# Mutating a helical minibinder against the YcgL domain protein AHAT_33570

The starting design is a 65-residue minibinder that lays two helices against strands and neighbouring loops of its target, the YcgL domain-containing protein AHAT_33570 from Alteromonadaceae.

Target sequence: MFCAVYKSLKKQQTYLYIEKKDDFSPVPASLLELMGAKELVMLVPKRPTKDFASVEINTLEAAFKEQGYYLQLPPPPENYLKQHLAAQAKAKND

Starting binder: SVSKQELILLANVAYSIFQGDDPDEEVIEAIETMIEFLENNGPEDDDEARKLFRFLKKILKKKLQ

This is the structural model for those sequences.
């Protein structure tokens, strides 16, 4: 899985993760309107290189499987972002 | 400007993609994307952000050479 990360130029420290660069079809139109203009930040590879990154990749994979995108809200330190994504995925599944 | 938190995220991604000596086409695109972002956005006014910003640009550009 190689996903694209977009930064909202309108909403501070808000990032949208999608599975395919330039393919926003899975993203609700209301969410795109809320984000406004977007800037491509990076492409995140599917292959985890270290345990640290692999935990975040698993969380993103769960969100992509469930809805096709992941919305990250500020602030995004690597640790509590992981915890938030995991809690969100479990709540939706149950 | 690029915050320290954004730079840490970019660093984690860069670390993930620097596993080999010969990046494939998708990795090259990922590196180029990060470089473009950093060239369009300067670091926030923070010593750690400035150091990480300069370091990331340097290693990303070196990896493409």
């Amino acid at each position: 899985m190689f996903c694209a990360v977009y930064k909202s130029l309108k909403k501070q420290q808000t990032y949208l993760y999608i599975e395919k660069k330039d393919d926003f079809s899975p993203v609700p139109a209301s969410l795109l309107e809320l984000m406004g203009a977007k800037e491509l930040v990076m492409l995140v590879p599917k292959r985890p290189t270290k345990d640290f990154a692999s935990v975040e990749i698993n969380t993103l994979e769960a969100a992509f499987k469930e809805q096709g995108y992941y919305l990250q809200l500020p602030p995004p330190p690597e640790n509590y972002l992981k915890q938030h994504l995991a809690a969100q995925a479990k709540a939706k599944n149950d | 400007s690029v915050s320290k938190q954004e730079l840490i995220l970019l660093a984690n991604v860069a670390y993930s993609i620097f596993q080999g000596d010969d990046p494939d086409e998708e990795v090259i695109e990922a590196i180029e994307t990060m470089i473009e972002f950093l060239e369009n956005n300067g670091p926030e006014d923070d010593d750690e952000a400035r150091k990480l910003f300069r370091f990331l640009k340097k290693i990303l550009k070196k990896k493409l050479q």

Target Met42 lies at the centre of the site, surrounded by binder Leu9, Leu10 and Val13 from helix 1 and Thr33 and Met34 from helix 2. Binder Phe37 rests on target Glu39 and Val41. Around this largely hydrophobic patch, binder Glu6 and Glu29 form salt bridges with target Lys7 and Lys21, respectively.

All structures and binding outcomes here are computed, not measured. Each mutant is built from and compared with the reference, the best design so far, initially the starting design.

## Mutant 1: glutamate 6 to isoleucine, isoleucine 8 to arginine, phenylalanine 37 to valine

Consider these mutations, which greatly worsen predicted binding. Isoleucine cannot replace binder Glu6's salt bridge to target Lys7 or its hydrogen bond to Tyr15, and valine has less reach than Phe37. Binder Ile8 has no steady contact to lose. The mutant cannot be placed confidently, so blaming these losses is an inference.

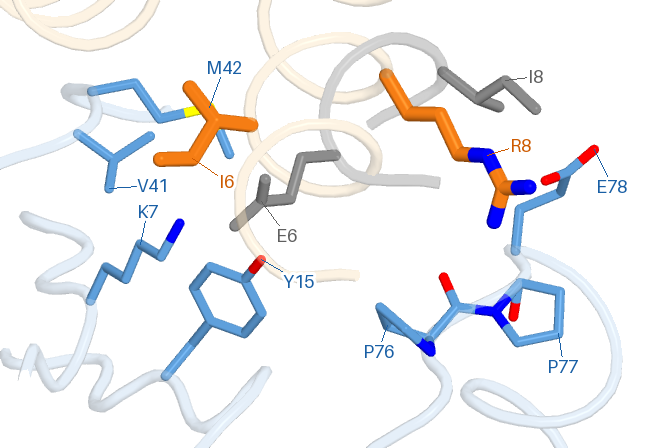
Isoleucine 8 to arginine and glutamate 6 to isoleucine, overlaid on the reference pose, with old side chains gray, new ones orange and target residues, including Lys7 and Tyr15, blue. These views use one predicted model apiece and draw its polar contacts as dashes; the description keeps to bonds found in a majority of the models.

## Mutant 2: glutamate 29 to aspartate, alanine 30 to tyrosine

The model says this helix 2 pair severely weakens the interface. No reliable pose emerges. The shorter aspartate may fail to reach target Lys21, while tyrosine may crowd the spot where binder Ala30 meets target Phe2 and Leu43.

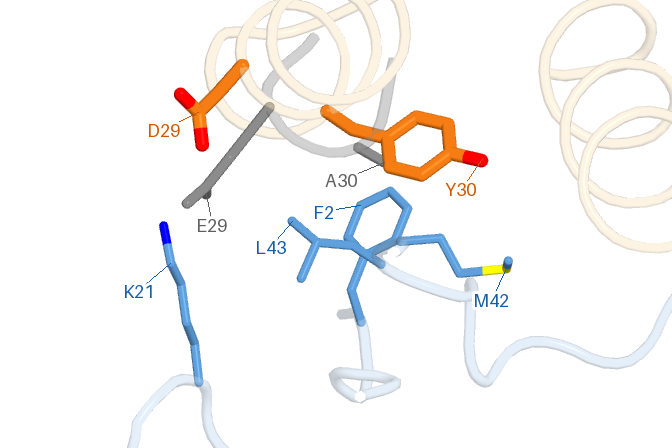
Alanine 30 to tyrosine and glutamate 29 to aspartate, with target Phe2, Lys21 and Leu43.

## Mutant 3: glutamate 6 to tryptophan, valine 13 to methionine, aspartate 24 to glutamine

If we introduce these mutations, we expect far looser binding. Tryptophan removes the charge facing target Lys7, and methionine may be too long where binder Val13 fits against target Met42 and Val44. Binder Asp24, in a loop, has no steady partner. The mutant's placement is uncertain.

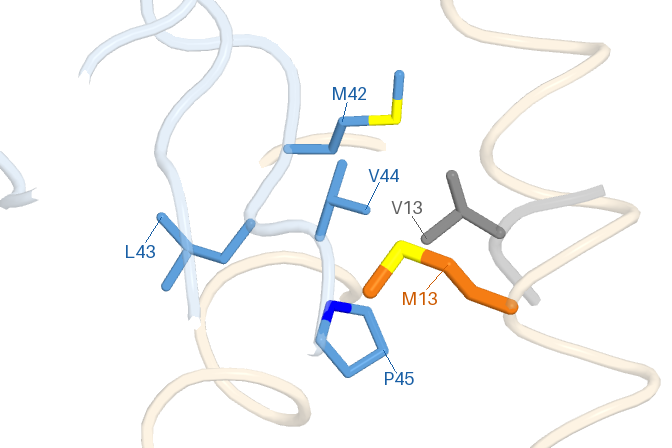
Valine 13 to methionine, overlaid on the reference pose near target Met42 and Val44.

## Mutant 4: leucine 9 to valine, phenylalanine 37 to serine

Consider this pair, which sharply reduces predicted binding. Both side chains shrink, plausibly uncovering target Met42 beside helix 1 and target Val41 beside helix 2, though there is no dependable pose to confirm it.

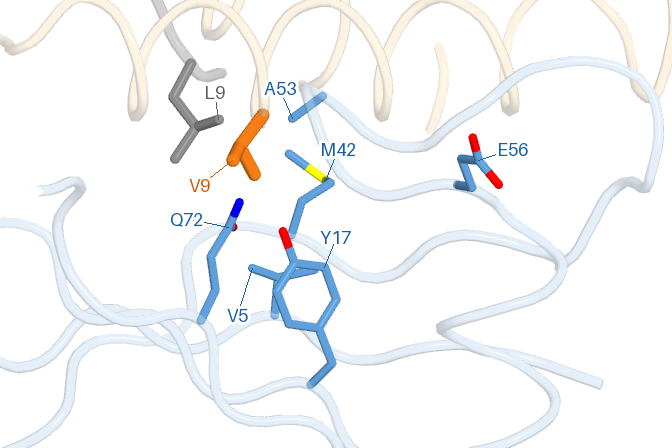
Leucine 9 to valine, with target Tyr17, Met42 and Ala53.

## Mutant 5: leucine 9 to proline, methionine 34 to tyrosine, asparagine 40 to aspartate

The model says this set greatly weakens the interface, leaving no credible complex. Binder Leu9 and Met34 both touch target Met42 in the reference; proline probably distorts helix 1, and tyrosine is less pliable than methionine. Aspartate may also repel target Glu39, which binder Asn40 only grazes.

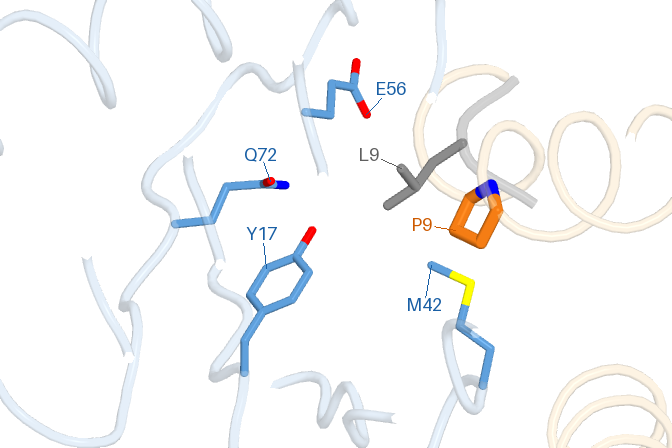
Leucine 9 to proline, overlaid on the reference pose near target Tyr17 and Met42.

## Mutant 6: glutamate 6 to tryptophan, glutamate 26 to isoleucine, alanine 30 to methionine

With these mutations, we expect much looser binding. The partner of target Lys7 disappears again, and both binder residues against target Phe2 change, with methionine possibly overfilling Ala30's space. Without a trustworthy pose, the cause remains open.

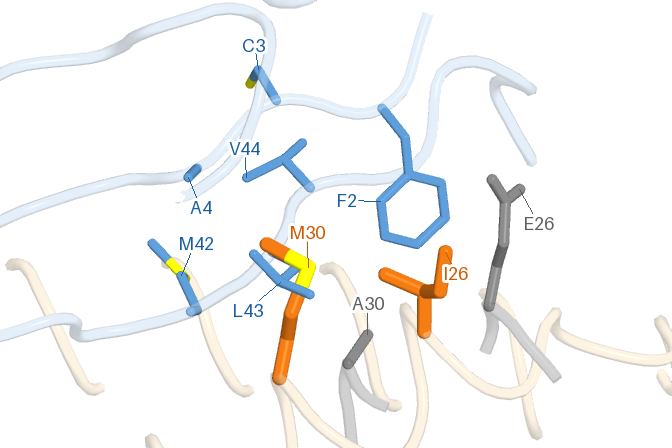
Alanine 30 to methionine and glutamate 26 to isoleucine, overlaid on the reference pose near target Phe2 and Leu43.

## Mutant 7: tyrosine 15 to tryptophan, phenylalanine 37 to isoleucine

Consider these substitutions, which make predicted binding far worse and the pose unreliable. Binder Tyr15 has no steady target contact, so suspicion falls on losing the Phe37 ring over target Glu39 and Val41. Tryptophan could still disturb the binder itself.

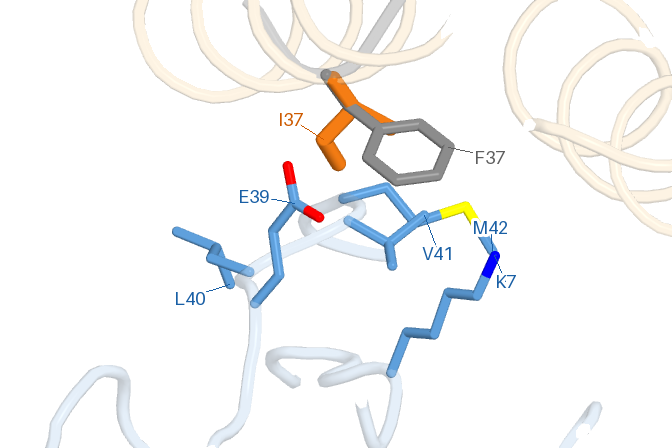
Phenylalanine 37 to isoleucine, overlaid on the reference pose near target Glu39 and Val41.

## Mutant 8: serine 16 to alanine, threonine 33 to lysine

The model says this pair drastically weakens the interface and finds no convincing fit. Binder Ser16 only brushes target Pro45 and Thr49, whereas binder Thr33 nestles against target Leu40, Met42 and Leu43. A long, charged lysine probably suits that nonpolar surface poorly.

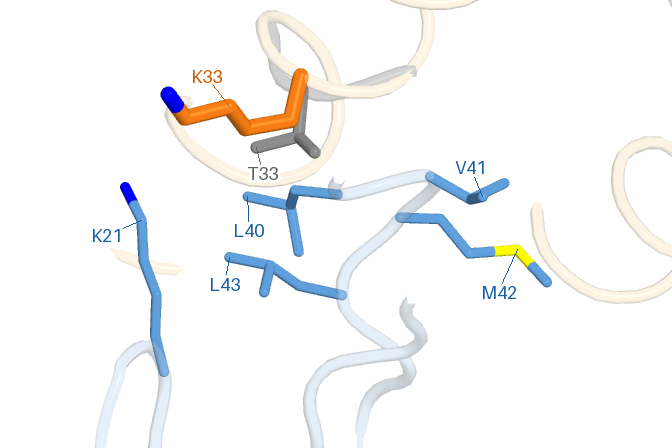
Threonine 33 to lysine, overlaid on the reference pose near target Leu40, Met42 and Leu43.

## Mutant 9: glutamate 29 to arginine, methionine 34 to valine, asparagine 41 to aspartate

If we make these changes, we expect far weaker binding. The pose is unresolved, but repulsion is plausible: arginine replaces the partner of target Lys21, and aspartate replaces the binder loop residue that hydrogen-bonds to target Glu39. Valine also offers target Met42 less surface.

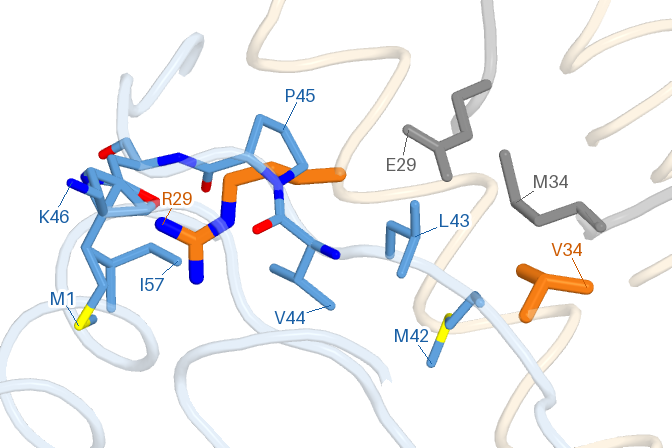
Glutamate 29 to arginine and methionine 34 to valine, overlaid on the reference pose near target Met42 and Leu43.

## Mutant 10: glutamate 6 to tyrosine, serine 16 to phenylalanine, phenylalanine 37 to isoleucine

Consider this trio, which severely worsens modelled binding and yields no settled placement. It gives up both the salt bridge to target Lys7 and the ring on target Val41. Binder Phe16 may additionally crowd the target loop around Pro45.

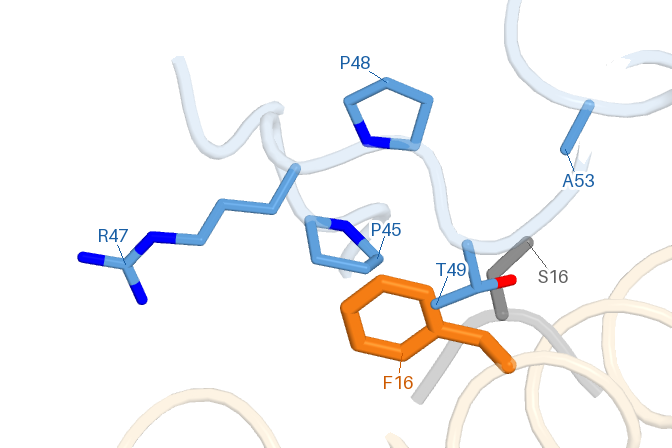
Serine 16 to phenylalanine, overlaid on the reference pose near target Pro45, Pro48 and Thr49.

## Mutant 11: leucine 9 to isoleucine, phenylalanine 37 to valine

The model says these mutations greatly weaken the interface, and it cannot position the binder reliably. Both replacements remain hydrophobic but branch close to the backbone, suggesting that shape and reach matter against target Met42 and Val41.

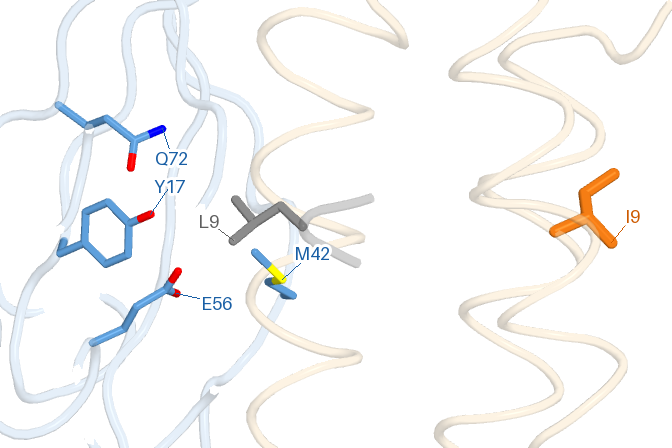
Leucine 9 to isoleucine, overlaid on the reference pose near target Tyr17 and Met42.

## Mutant 12: glutamine 5 to tryptophan, asparagine 12 to lysine

If we introduce this helix 1 pair, we expect much looser binding. Binder Gln5 makes no steady contact, while binder Asn12 leans on target Phe52. Lysine may fit badly there, but no dependable structure shows which mutation is responsible.

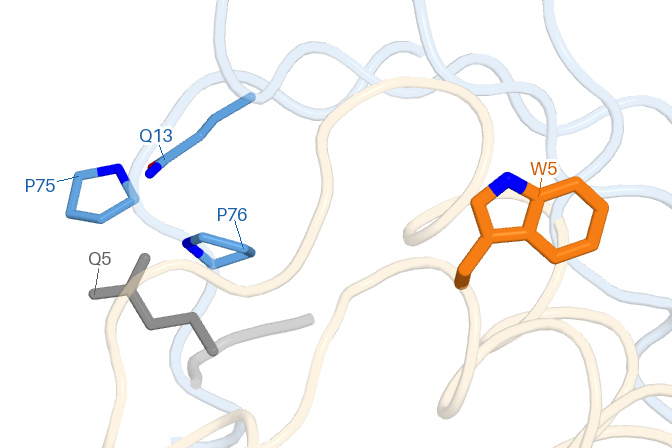
Glutamine 5 to tryptophan, overlaid on the reference pose near target Gln13, Pro75 and Pro76.

## Mutant 13: serine 16 to aspartate, glutamate 26 to phenylalanine

Consider this pair, which improves predicted binding. Where binder Glu26 touches target Phe2, Phe26 lies against target Met1, Leu43 and Pro45, nonpolar partners that plausibly suit a ring. Binder Asp16 only grazes target Pro45 and Lys50, though neither mutation is tested alone.

The pose shifts, separating binder Asn12 from target Phe52 and undoing binder Ala30's packing against target Phe2 and Leu43. Both mutations carry forward into the new reference.

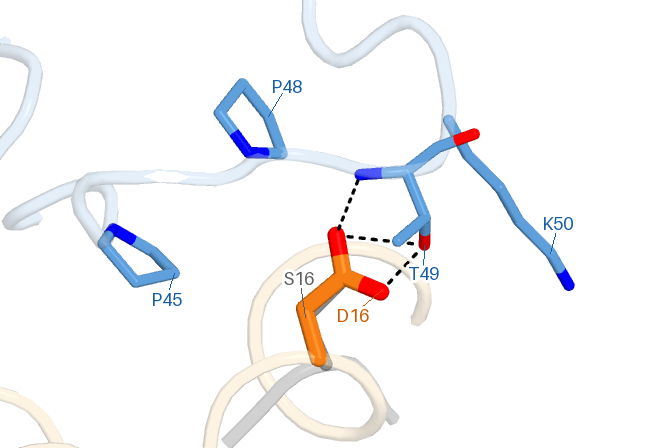
Serine 16 to aspartate near target Pro45, Thr49 and Lys50, with the old binder overlaid on the new pose.

## Mutant 14: leucine 10 to phenylalanine, valine 13 to arginine, aspartate 16 to histidine

The model says this set weakens the interface. The binder adopts a different pose, in which its Phe10 keeps target Met42 and adds Phe2 and Leu43. Binder Arg13 trades target Met42 and Val44 for Leu40, and binder His16 has no steady contact. Bulk and charge near the centre may force a poorer arrangement. Mutant 13 remains the reference.

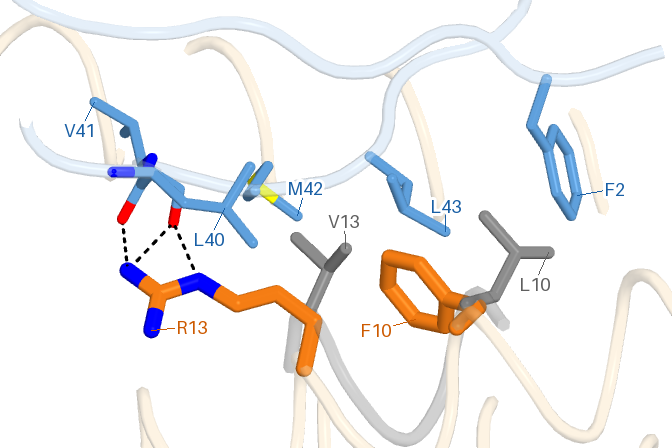
Valine 13 to arginine and leucine 10 to phenylalanine near target Phe2, Leu40 and Met42, with the old binder overlaid on the new pose.

## Mutant 15: glutamine 19 to glutamate, alanine 30 to serine

If we introduce these mutations, we expect far looser binding, with no reliable pose. In the reference, binder Gln19 has no steady partner and binder Ala30 only brushes target Leu43. These contacts do not explain so large a loss.

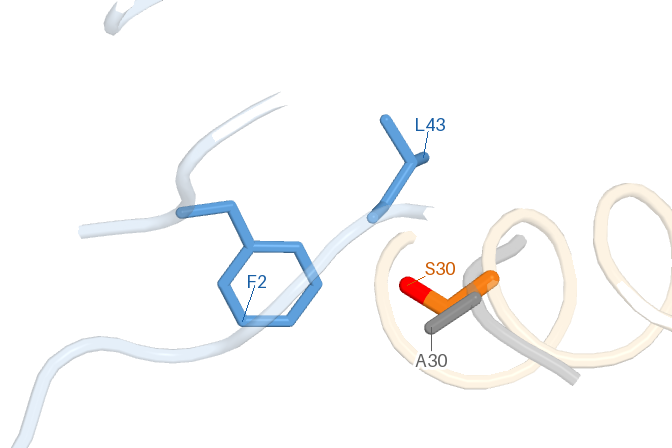
Alanine 30 to serine, with target Phe2 and Leu43.

## Mutant 16: leucine 9 to methionine, phenylalanine 26 to serine, alanine 30 to serine

Consider these mutations, which greatly improve predicted binding. Binder Leu9 only skims target Ala53 in the reference, whereas flexible Met9 settles against target Met42, Phe52 and Ala53. Binder Ser30 turns a glancing contact into packing against target Leu43 and Pro45, and hydrogen-bonds to the Leu43 backbone. Binder Ser26 gives up the ring's contacts and merely grazes target Pro45.

The pose shifts again: binder Asn12 regains target Phe52 and hydrogen-bonds to its backbone, while binder Asp16 meets target Pro48. Since Ser30 also appears in mutant 15, its value may depend on the accompanying mutations, and none earns sole credit. This mutant becomes the reference.

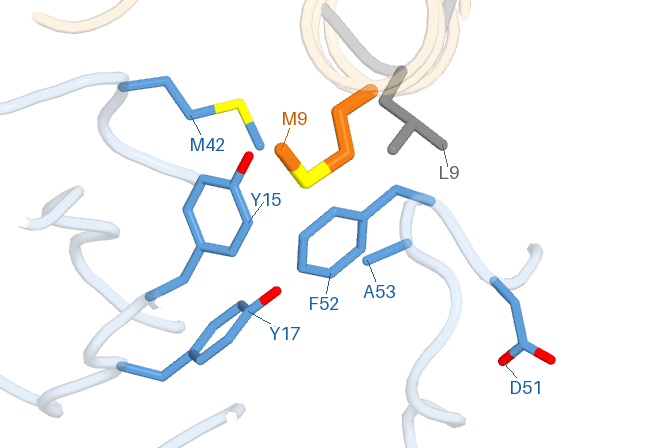
Leucine 9 to methionine, with target Met42, Phe52 and Ala53.

## The resulting design

Mutant 16 is the best overall, with a confidently modelled interface and far better predicted binding than the start. It carries leucine 9 to methionine, serine 16 to aspartate, glutamate 26 to serine and alanine 30 to serine.

Final binder: SVSKQELIMLANVAYDIFQGDDPDESVIESIETMIEFLENNGPEDDDEARKLFRFLKKILKKKLQ

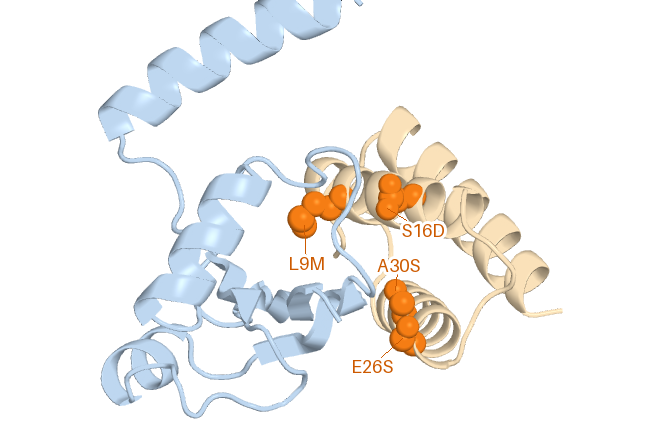
The final complex, with the target pale blue, the binder pale orange and side chains that differ from the start as orange spheres.

## What this target wants

The predictions favor nonpolar cover over target Met42 from binder Met9, Leu10 and Val13, with compact Thr33 alongside. Binder Met9 and Val13 also reach target Phe52, while binder Ile17 and Val27 cover target Pro45. An aromatic ring seems preferred at binder position 37, against target Lys7, Glu39 and Val41: every replacement fares badly, although always alongside other mutations.

Around that centre, they favor acidic binder Glu6 and Glu29 facing target Lys7 and Lys21, and neutral binder Asn41 facing target Glu39. Short polar side chains suit the target's available backbone, with binder Asn12, Asp16 and Ser30 hydrogen-bonding to target Phe52, Thr49 and Leu43, respectively. Binder position 26 need not be large.

As inferences from combined mutations, the predictions argue against proline or beta-branching at binder position 9, long positive side chains at 12, 13 or 33, bulk at 30, and loss of the glutamates at 6 and 29.